# Editing a nanobody against bacterial ribonuclease P protein

The target is the protein component of bacterial ribonuclease P: MKFSESLKKNKDFQIVYRTGNSLANRSLVMYKKENGLGKNRLGISVSKKVGNSVVRHHLTRLVRESYRLQEEHFKCGYDIVIVVRVSAKEITYADMESALIHLGKLHDIYNIS

The starting nanobody, numbered sequentially along its chain, is: QVQLVETGGGLVQTGGSLRLSCKASGRKIIFDAMGWFRQAPGKERDFVAKIEWDDDETTYADSVKGRFTISRDNASNMVYLLMNNLKPEDTAVYYCAAVPFGLEFTENSDGLGYWGQGTQVTVSS

The two are predicted to dock like this:
């Protein structure tokens, strides 16, 4: 990622879950929380209900790559946590990208141009 | 902030029915699960039922299985507890509870994120 860093600490995930706003579509839940850092931090979570560790790693990689390619369109200054839903187990790359963009727009943190 | 508000409590005869409702309002948030606990006088707060948001999976305490039904309505952000065949031992204050998606709703009362004020259910003989 060029302008964002990974959200890795459990404490930081907990803050986002407890104090951020969340919206969902069929495939994802996206949390948004202002962070005051002048940059975005991306956290990714895949439920154990979705699949085994191989499936969860694949989905994590899809989310990270989709975000990375769309990164310049996201407004800065947010902790963003993406949680992959059970229904997205077999999601394609194209549908993942569309799902991220859709939630970015719903959260008003995605710039169209 | 997030607020949970319960309605539908009251006085009912043994064998009767009540339907509790819980409405979540405030900050936009997706819950992992919403559910119900109850506390009788002098007793600990006990788990009653929960419904998971992602797949509508339901879980019930053994003491209420077959008599109570939990359900939800996503459009109205409501969770319901239909209580049939009520018994005097069901008398308690009933609390709605929820936890944000990404955290786990546990059957003990510790660590849950949001609680309602409670609504009294009294089952007379």
């Amino acid at each position: 990622m060029k302008f964002s860093e990974s959200l890795k600490k459990n404490k930081d995930f907990q803050i986002v879950y407890r104090t951020g706003n969340s919206l969902a579509n069929r495939s994802l839940v996206m949390y948004k929380k202002e962070n005051g850092l002048g940059k975005n931090r991306l956290g990714i979570s895949v439920s154990k209900k979705v699949g085994n560790s191989v499936v969860r790693h694949h989905l994590t990689r899809l989310v990270r790559e989709s975000y990375r390619l769309q990164e310049e369109h996201f407004k800065c200054g947010y902790d963003i946590v993406i949680v992959v839903r059970v229904s997205a187990k077999e999601i394609t790359y194209a549908d993942m990208e569309s799902a991220l963009i859709h939630l970015g727009k719903l959260h008003d943190i995605y710039n169209i141009s | 902030q997030v607020q949970l508000v319960e309605t539908g409590g009251g006085l009912v005869q043994t064998g009767g029915s009540l339907r509790l409702s819980c409405k979540a309002s405030g900050r936009k948030i997706i819950f992992d699960a919403m559910g119900w606990f109850r506390q009788a006088p002098g007793k600990e707060r006990d788990f009653v039922a929960k419904i998971e948001w992602d797949d509508d999976e339901t879980t019930y305490a053994d003491s209420v299985k077959g008599r109570f039904t939990i359900s939800r309505d996503n459009a109205s952000n409501m969770v319901y507890l239909l209580m049939n065949n009520l018994k005097p031992e069901d008398t308690a204050v009933y609390y709605c509870a929820a936890v944000p998606f990404g955290l786990e709703f546990t059957e003990n009362s510790d660590g849950l994120g949001y609680w309602g004020q409670g609504t009294q259910v009294t089952v007379s003989s």

All structures and effects here are computed predictions, not measurements.

1. Q: What do D55E and L103D do to the starting design? In the binder, D55 of CDR2 forms a salt bridge with target K49, and L103 of CDR3 rests against target Y17 and R18. A: Predicted affinity falls. E55 only grazes target V86, D103 only grazes Q14 and R18, and binder E57 also loses its bridge to K49. Lost packing and lost charge pairing may both contribute. The starting design remains the incumbent.

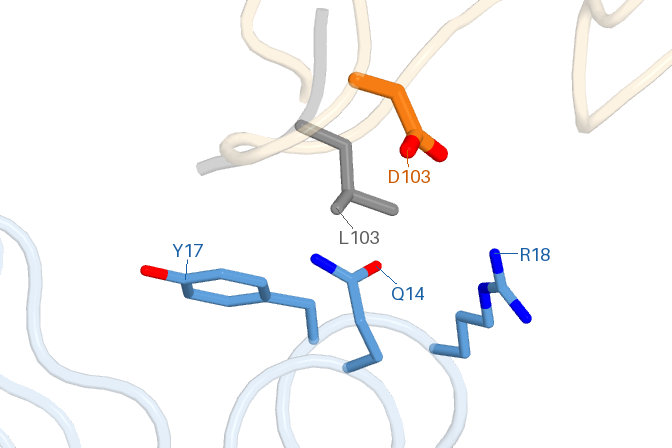
L103D beside target Q14, Y17 and R18, with the old side chain gray, the new one orange and target residues blue. Each close-up shows one of several predicted models, with close polar atoms joined by dashes; the text follows the consensus of the predictions, so the two can differ.

2. Q: How do P100G and F101L fare in CDR3? P100 lies against target Y17, while F101 contacts target V29 and V83 and hydrogen-bonds to Y31 through its backbone. A: They are predicted to be strongly deleterious and are dropped. No reliable binding arrangement emerges. Replacing rigid proline with glycine may loosen the loop, though the leucine could also be responsible.

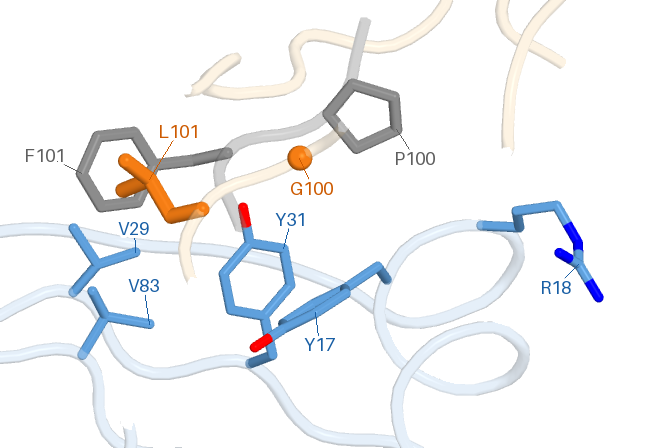
P100G and F101L with target Y17, R18, V29, Y31 and V83.

3. Q: What about D54N with P100E? Binder D54, in CDR2, forms a salt bridge with target R85, touches V86 and hydrogen-bonds to its backbone. P100 meets target Y17. A: The pair is expected to hurt badly, so the incumbent stands. The nanobody cannot be placed with confidence. Asparagine lacks the charge that pairs with R85, and glutamate replaces a nonpolar ring, so either edit could matter.

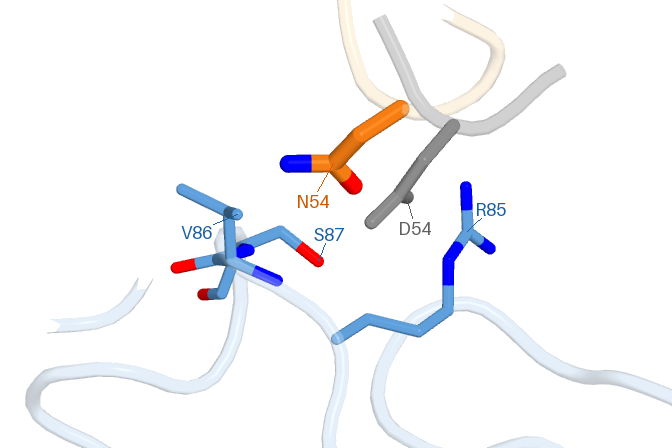
D54N near target R85, V86 and S87.

4. Q: What happens when D54T alone replaces the aspartate that engages target R85 and V86? A: Predicted affinity falls steeply, and the edit is discarded. T54 merely brushes R85. Binder W53 also loses target A24 and V29, and binder I30 loses its packing with S22. The acid probably helps anchor neighboring contacts, a job that neutral threonine does poorly.

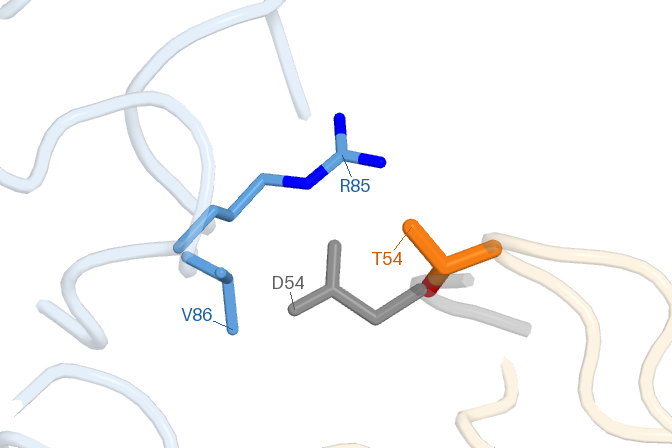
D54T with target R85 and V86.

5. Q: How does CDR1 respond to K28S and I30H? K28 makes a backbone-to-backbone hydrogen bond with target S22. I30 bonds to S22 through its own backbone and nestles against S22, L23, A24 and V29. A: The candidate is predicted to be highly deleterious and is set aside. Its placement is too uncertain to read contacts from. Polar histidine may suit this largely nonpolar patch poorly, but its effect cannot be separated from the serine's.

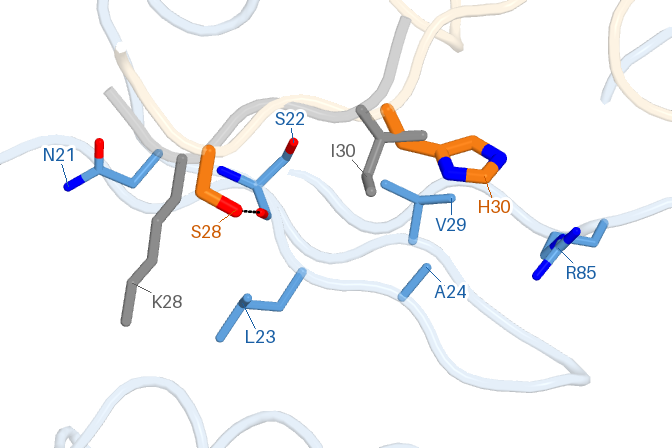
K28S and I30H with target N21, S22, L23, A24, V29 and R85.

6. Q: What follows from R27K with K28Y? Binder R27, in CDR1, hydrogen-bonds to the backbone of target R18 and G20 and lies along T19, G20 and N21. K28 pairs with the backbone of target S22. A: Predicted affinity drops sharply, leaving the incumbent in place. No trustworthy complex is found. Lysine keeps the charge but lacks arginine's broad array of hydrogen-bond donors, which may matter here, as may tyrosine's bulk.

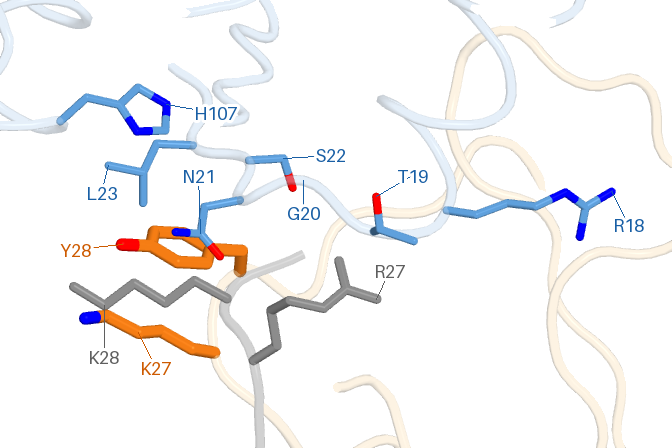
R27K and K28Y with target residues including R18 through L23.

7. Q: What is the effect of two aromatics, R27Y and L103W? R27 runs along target R18 to N21, and L103 contacts target Y17 and R18. A: They are expected to hurt and are not kept. W103 finds target Q14 and Y17, and binder K28 gains a hydrogen bond to S22, but Y27 holds no consistent contact. The loss of arginine's interactions plausibly outweighs those gains.

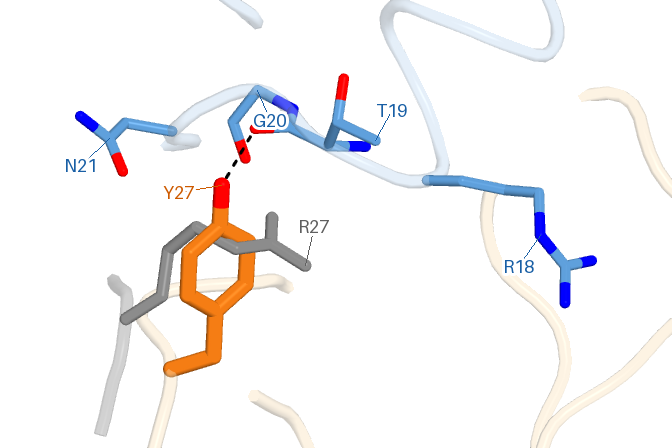
R27Y beside target R18, T19, G20 and N21.

8. Q: Where do D54E and Y114F lead? D54 engages target R85 and V86, and Y114, in CDR3, hydrogen-bonds to the backbone of target R18. A: Predicted affinity rises, making this the incumbent. E54 keeps the R85 salt bridge without the V86 contacts, F114 settles against R18, and binder F101 now reaches R85. Binder D55 and E57 lose their bridges to target K49. Retained charge and new packing may compensate, though neither edit is isolated.

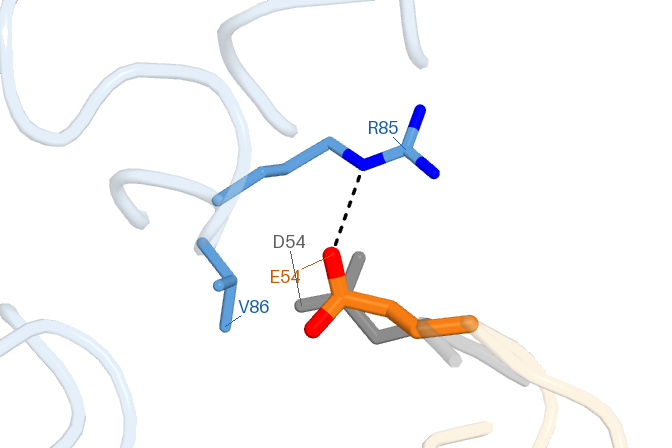
D54E with target R85 and V86.

9. Q: What does G102Y do in CDR3, where the glycine only skims target Y17 and V83? A: It is expected to hurt greatly and is rejected. Y102 does lean on Y17, and new contacts form with target Y31 and V86. However, binder R27 loses target N21, F101 loses R85 and L103 loses Q14. The large ring probably shifts the fit, or the loop needs glycine's flexibility.

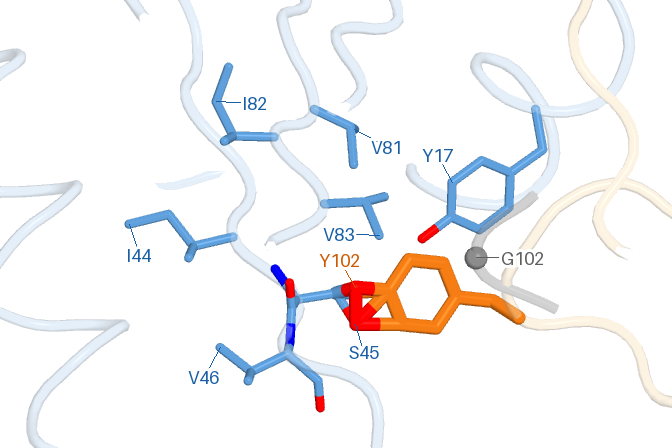
G102Y with target residues including Y17, I44, V46 and V83.

10. Q: How do F101I and L103E compare with the incumbent? There, F101 contacts target V29, V83 and R85 and bonds to Y31 through its backbone, while L103 touches target Q14 and Y17. A: The pair is predicted to be beneficial and is carried forward. I101 keeps the hydrogen bond and fits against V29, Y31 and V83. E103 retains Y17 and adds a salt bridge to R18, although binder I30 loses V29. The new charge pair is a plausible contributor, as is isoleucine's fit.

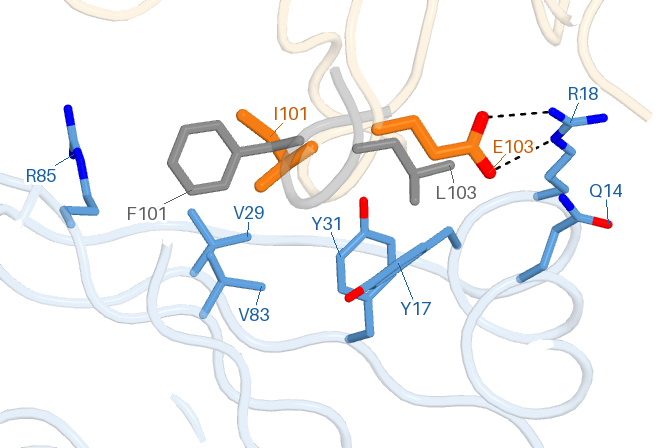
F101I and L103E with target Q14, Y17, R18, V29, Y31, V83 and R85.

11. Q: What comes of I101F with E103D? I101 sits against target V29, Y31 and V83, and E103 touches target Y17 and bridges to R18. A: Predicted affinity falls a long way, so I101 and E103 stay. F101 reproduces isoleucine's contacts, but D103 loses the bridge and just grazes target Q14 and Y17. Aspartate also makes little contact in candidate 1, which suggests it is too short here.

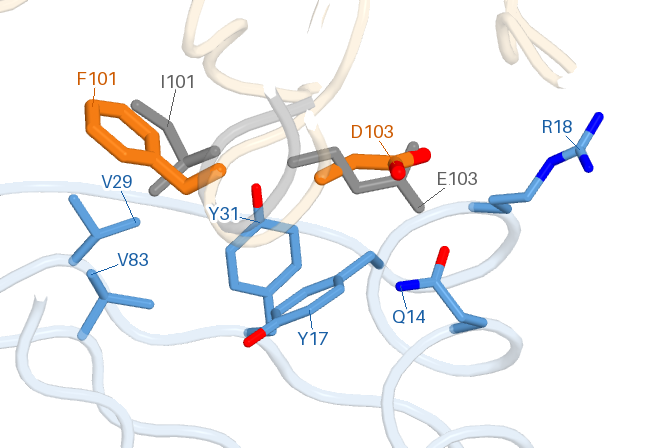
I101F and E103D with target Q14, Y17, R18, V29, Y31 and V83.

12. Q: What does one methyl group, G113A, change in CDR3? The glycine makes only glancing contact with target R18. A: It is expected to help, and A113 joins the incumbent. The alanine now presses against R18. It probably fills a small gap beside that long side chain and may also steady the loop.

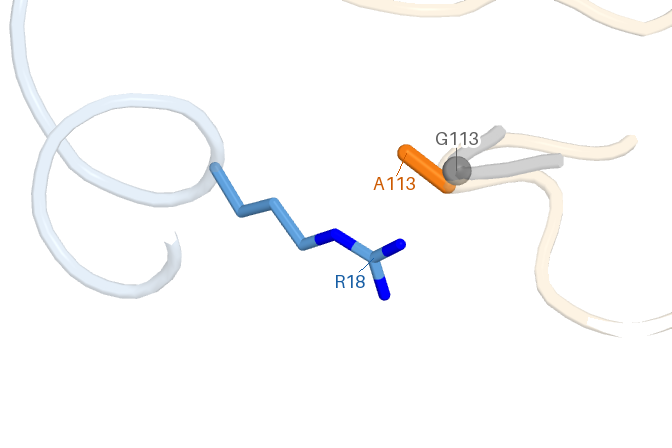
G113A next to target R18.

13. Q: How does R27P combine with K28Y? R27 follows target R18 to N21, and K28 bonds to the backbone of target S22. A: The combination is predicted to be severely deleterious and goes no further. Y28 keeps its bond and spreads across N21, S22 and L23, but P27 has no lasting contact. Binder I30 loses packing with S22, and W53 loses target A24 and V29. Proline cannot donate arginine's hydrogen bonds, which likely contributes.

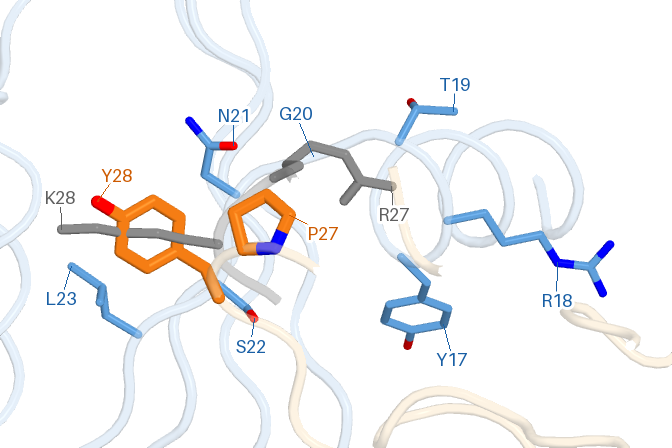
R27P and K28Y with target Y17 through L23.

14. Q: What results from R27G and G102Y? R27 bonds to the backbone of target R18 and G20, while G102 lightly touches target Y17. A: They are expected to hurt heavily, and the incumbent holds. No dependable docking is obtained. Glycine removes every side-chain interaction at 27, but G102Y already fares badly alone, so the blame cannot be divided.

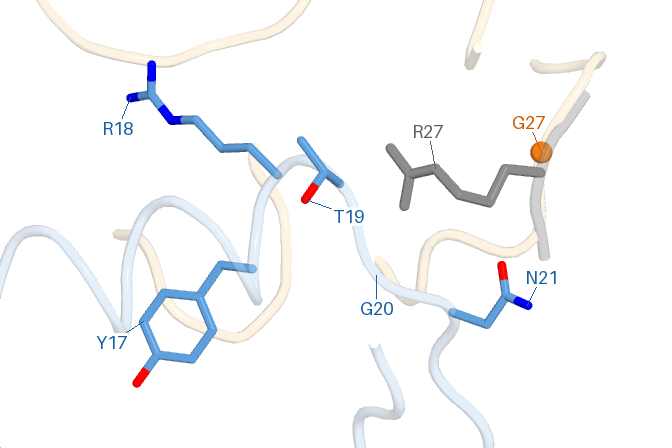
R27G, laid onto the earlier design's pose, with target Y17 through N21.

15. Q: What about D32A with G111D? D32, in CDR1, has no regular target contact, and G111, in CDR3, hydrogen-bonds through its backbone to target R18. A: Predicted affinity rises, and both edits enter the incumbent. A32 still makes no regular contact, D111 keeps the same bond, and binder E52 loses its salt bridge to target K49. These contacts do not explain the gain.

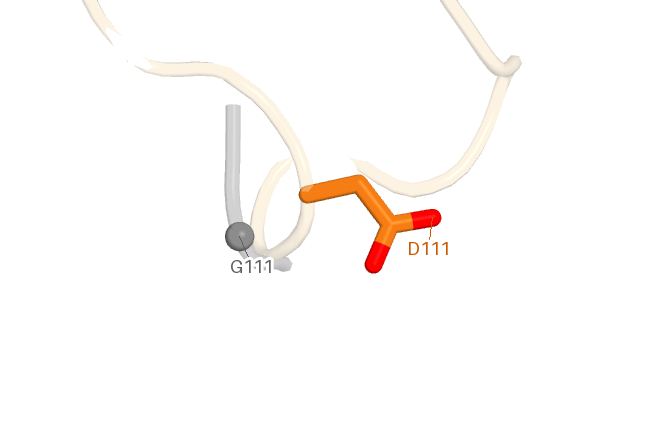
G111D, with no target residue close enough to be drawn.

16. Q: What does R27Y do on its own? In the incumbent, R27 bonds to the backbone of target R18, T19 and G20 and lies along T19 to N21. A: It is predicted to be deleterious, so arginine stays. Y27 keeps the packing and the bonds to R18 and T19 but loses the bond to G20. A single hydroxyl probably cannot match arginine's several donors.

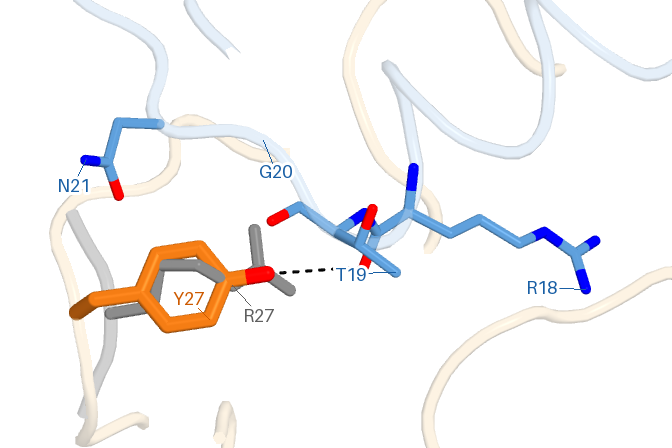
R27Y with target R18, T19, G20 and N21.

Candidate 15 is the best design overall, with a confidently modelled interface and much higher predicted affinity than the start. It carries D32A, D54E, F101I, L103E, G111D, G113A and Y114F: QVQLVETGGGLVQTGGSLRLSCKASGRKIIFAAMGWFRQAPGKERDFVAKIEWEDDETTYADSVKGRFTISRDNASNMVYLLMNNLKPEDTAVYYCAAVPIGEEFTENSDDLAFWGQGTQVTVSS

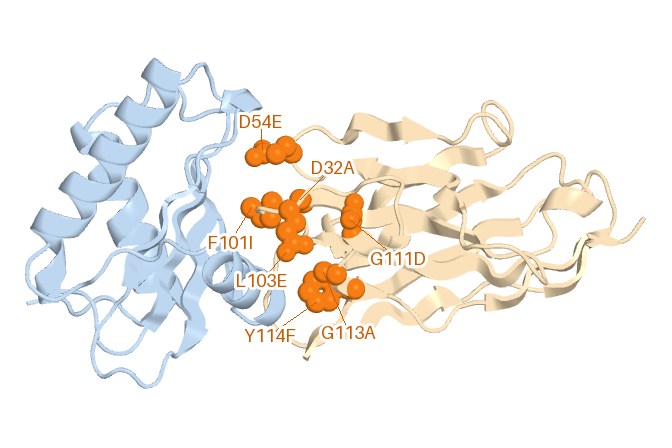
The whole final complex, with the target pale blue, the binder pale orange and side chains that differ from the start as orange spheres.

So what does this target want? The predictions favor a binder that surrounds target R18, on its helix, with a glutamate at 103 for the salt bridge, a backbone hydrogen bond from 111, and nonpolar packing from A113 and F114. Just past that helix, they favor arginine at binder position 27 to bond with the target's backbone. Every candidate that replaces it fares worse.

Along the target's strands, the favored design uses backbone hydrogen bonds from K28, I30 and I101, with hydrophobic packing from I30, W53 and I101. Binder P100 covers target Y17, though it is never edited alone. Opposite target R85, the predictions favor an acid at 54, whereas the salt bridges to target K49 appear dispensable.

They argue against threonine at 54, a bulky tyrosine in place of G102 and, less directly, a short aspartate at 103. They also warn against adding local contacts at the cost of existing ones.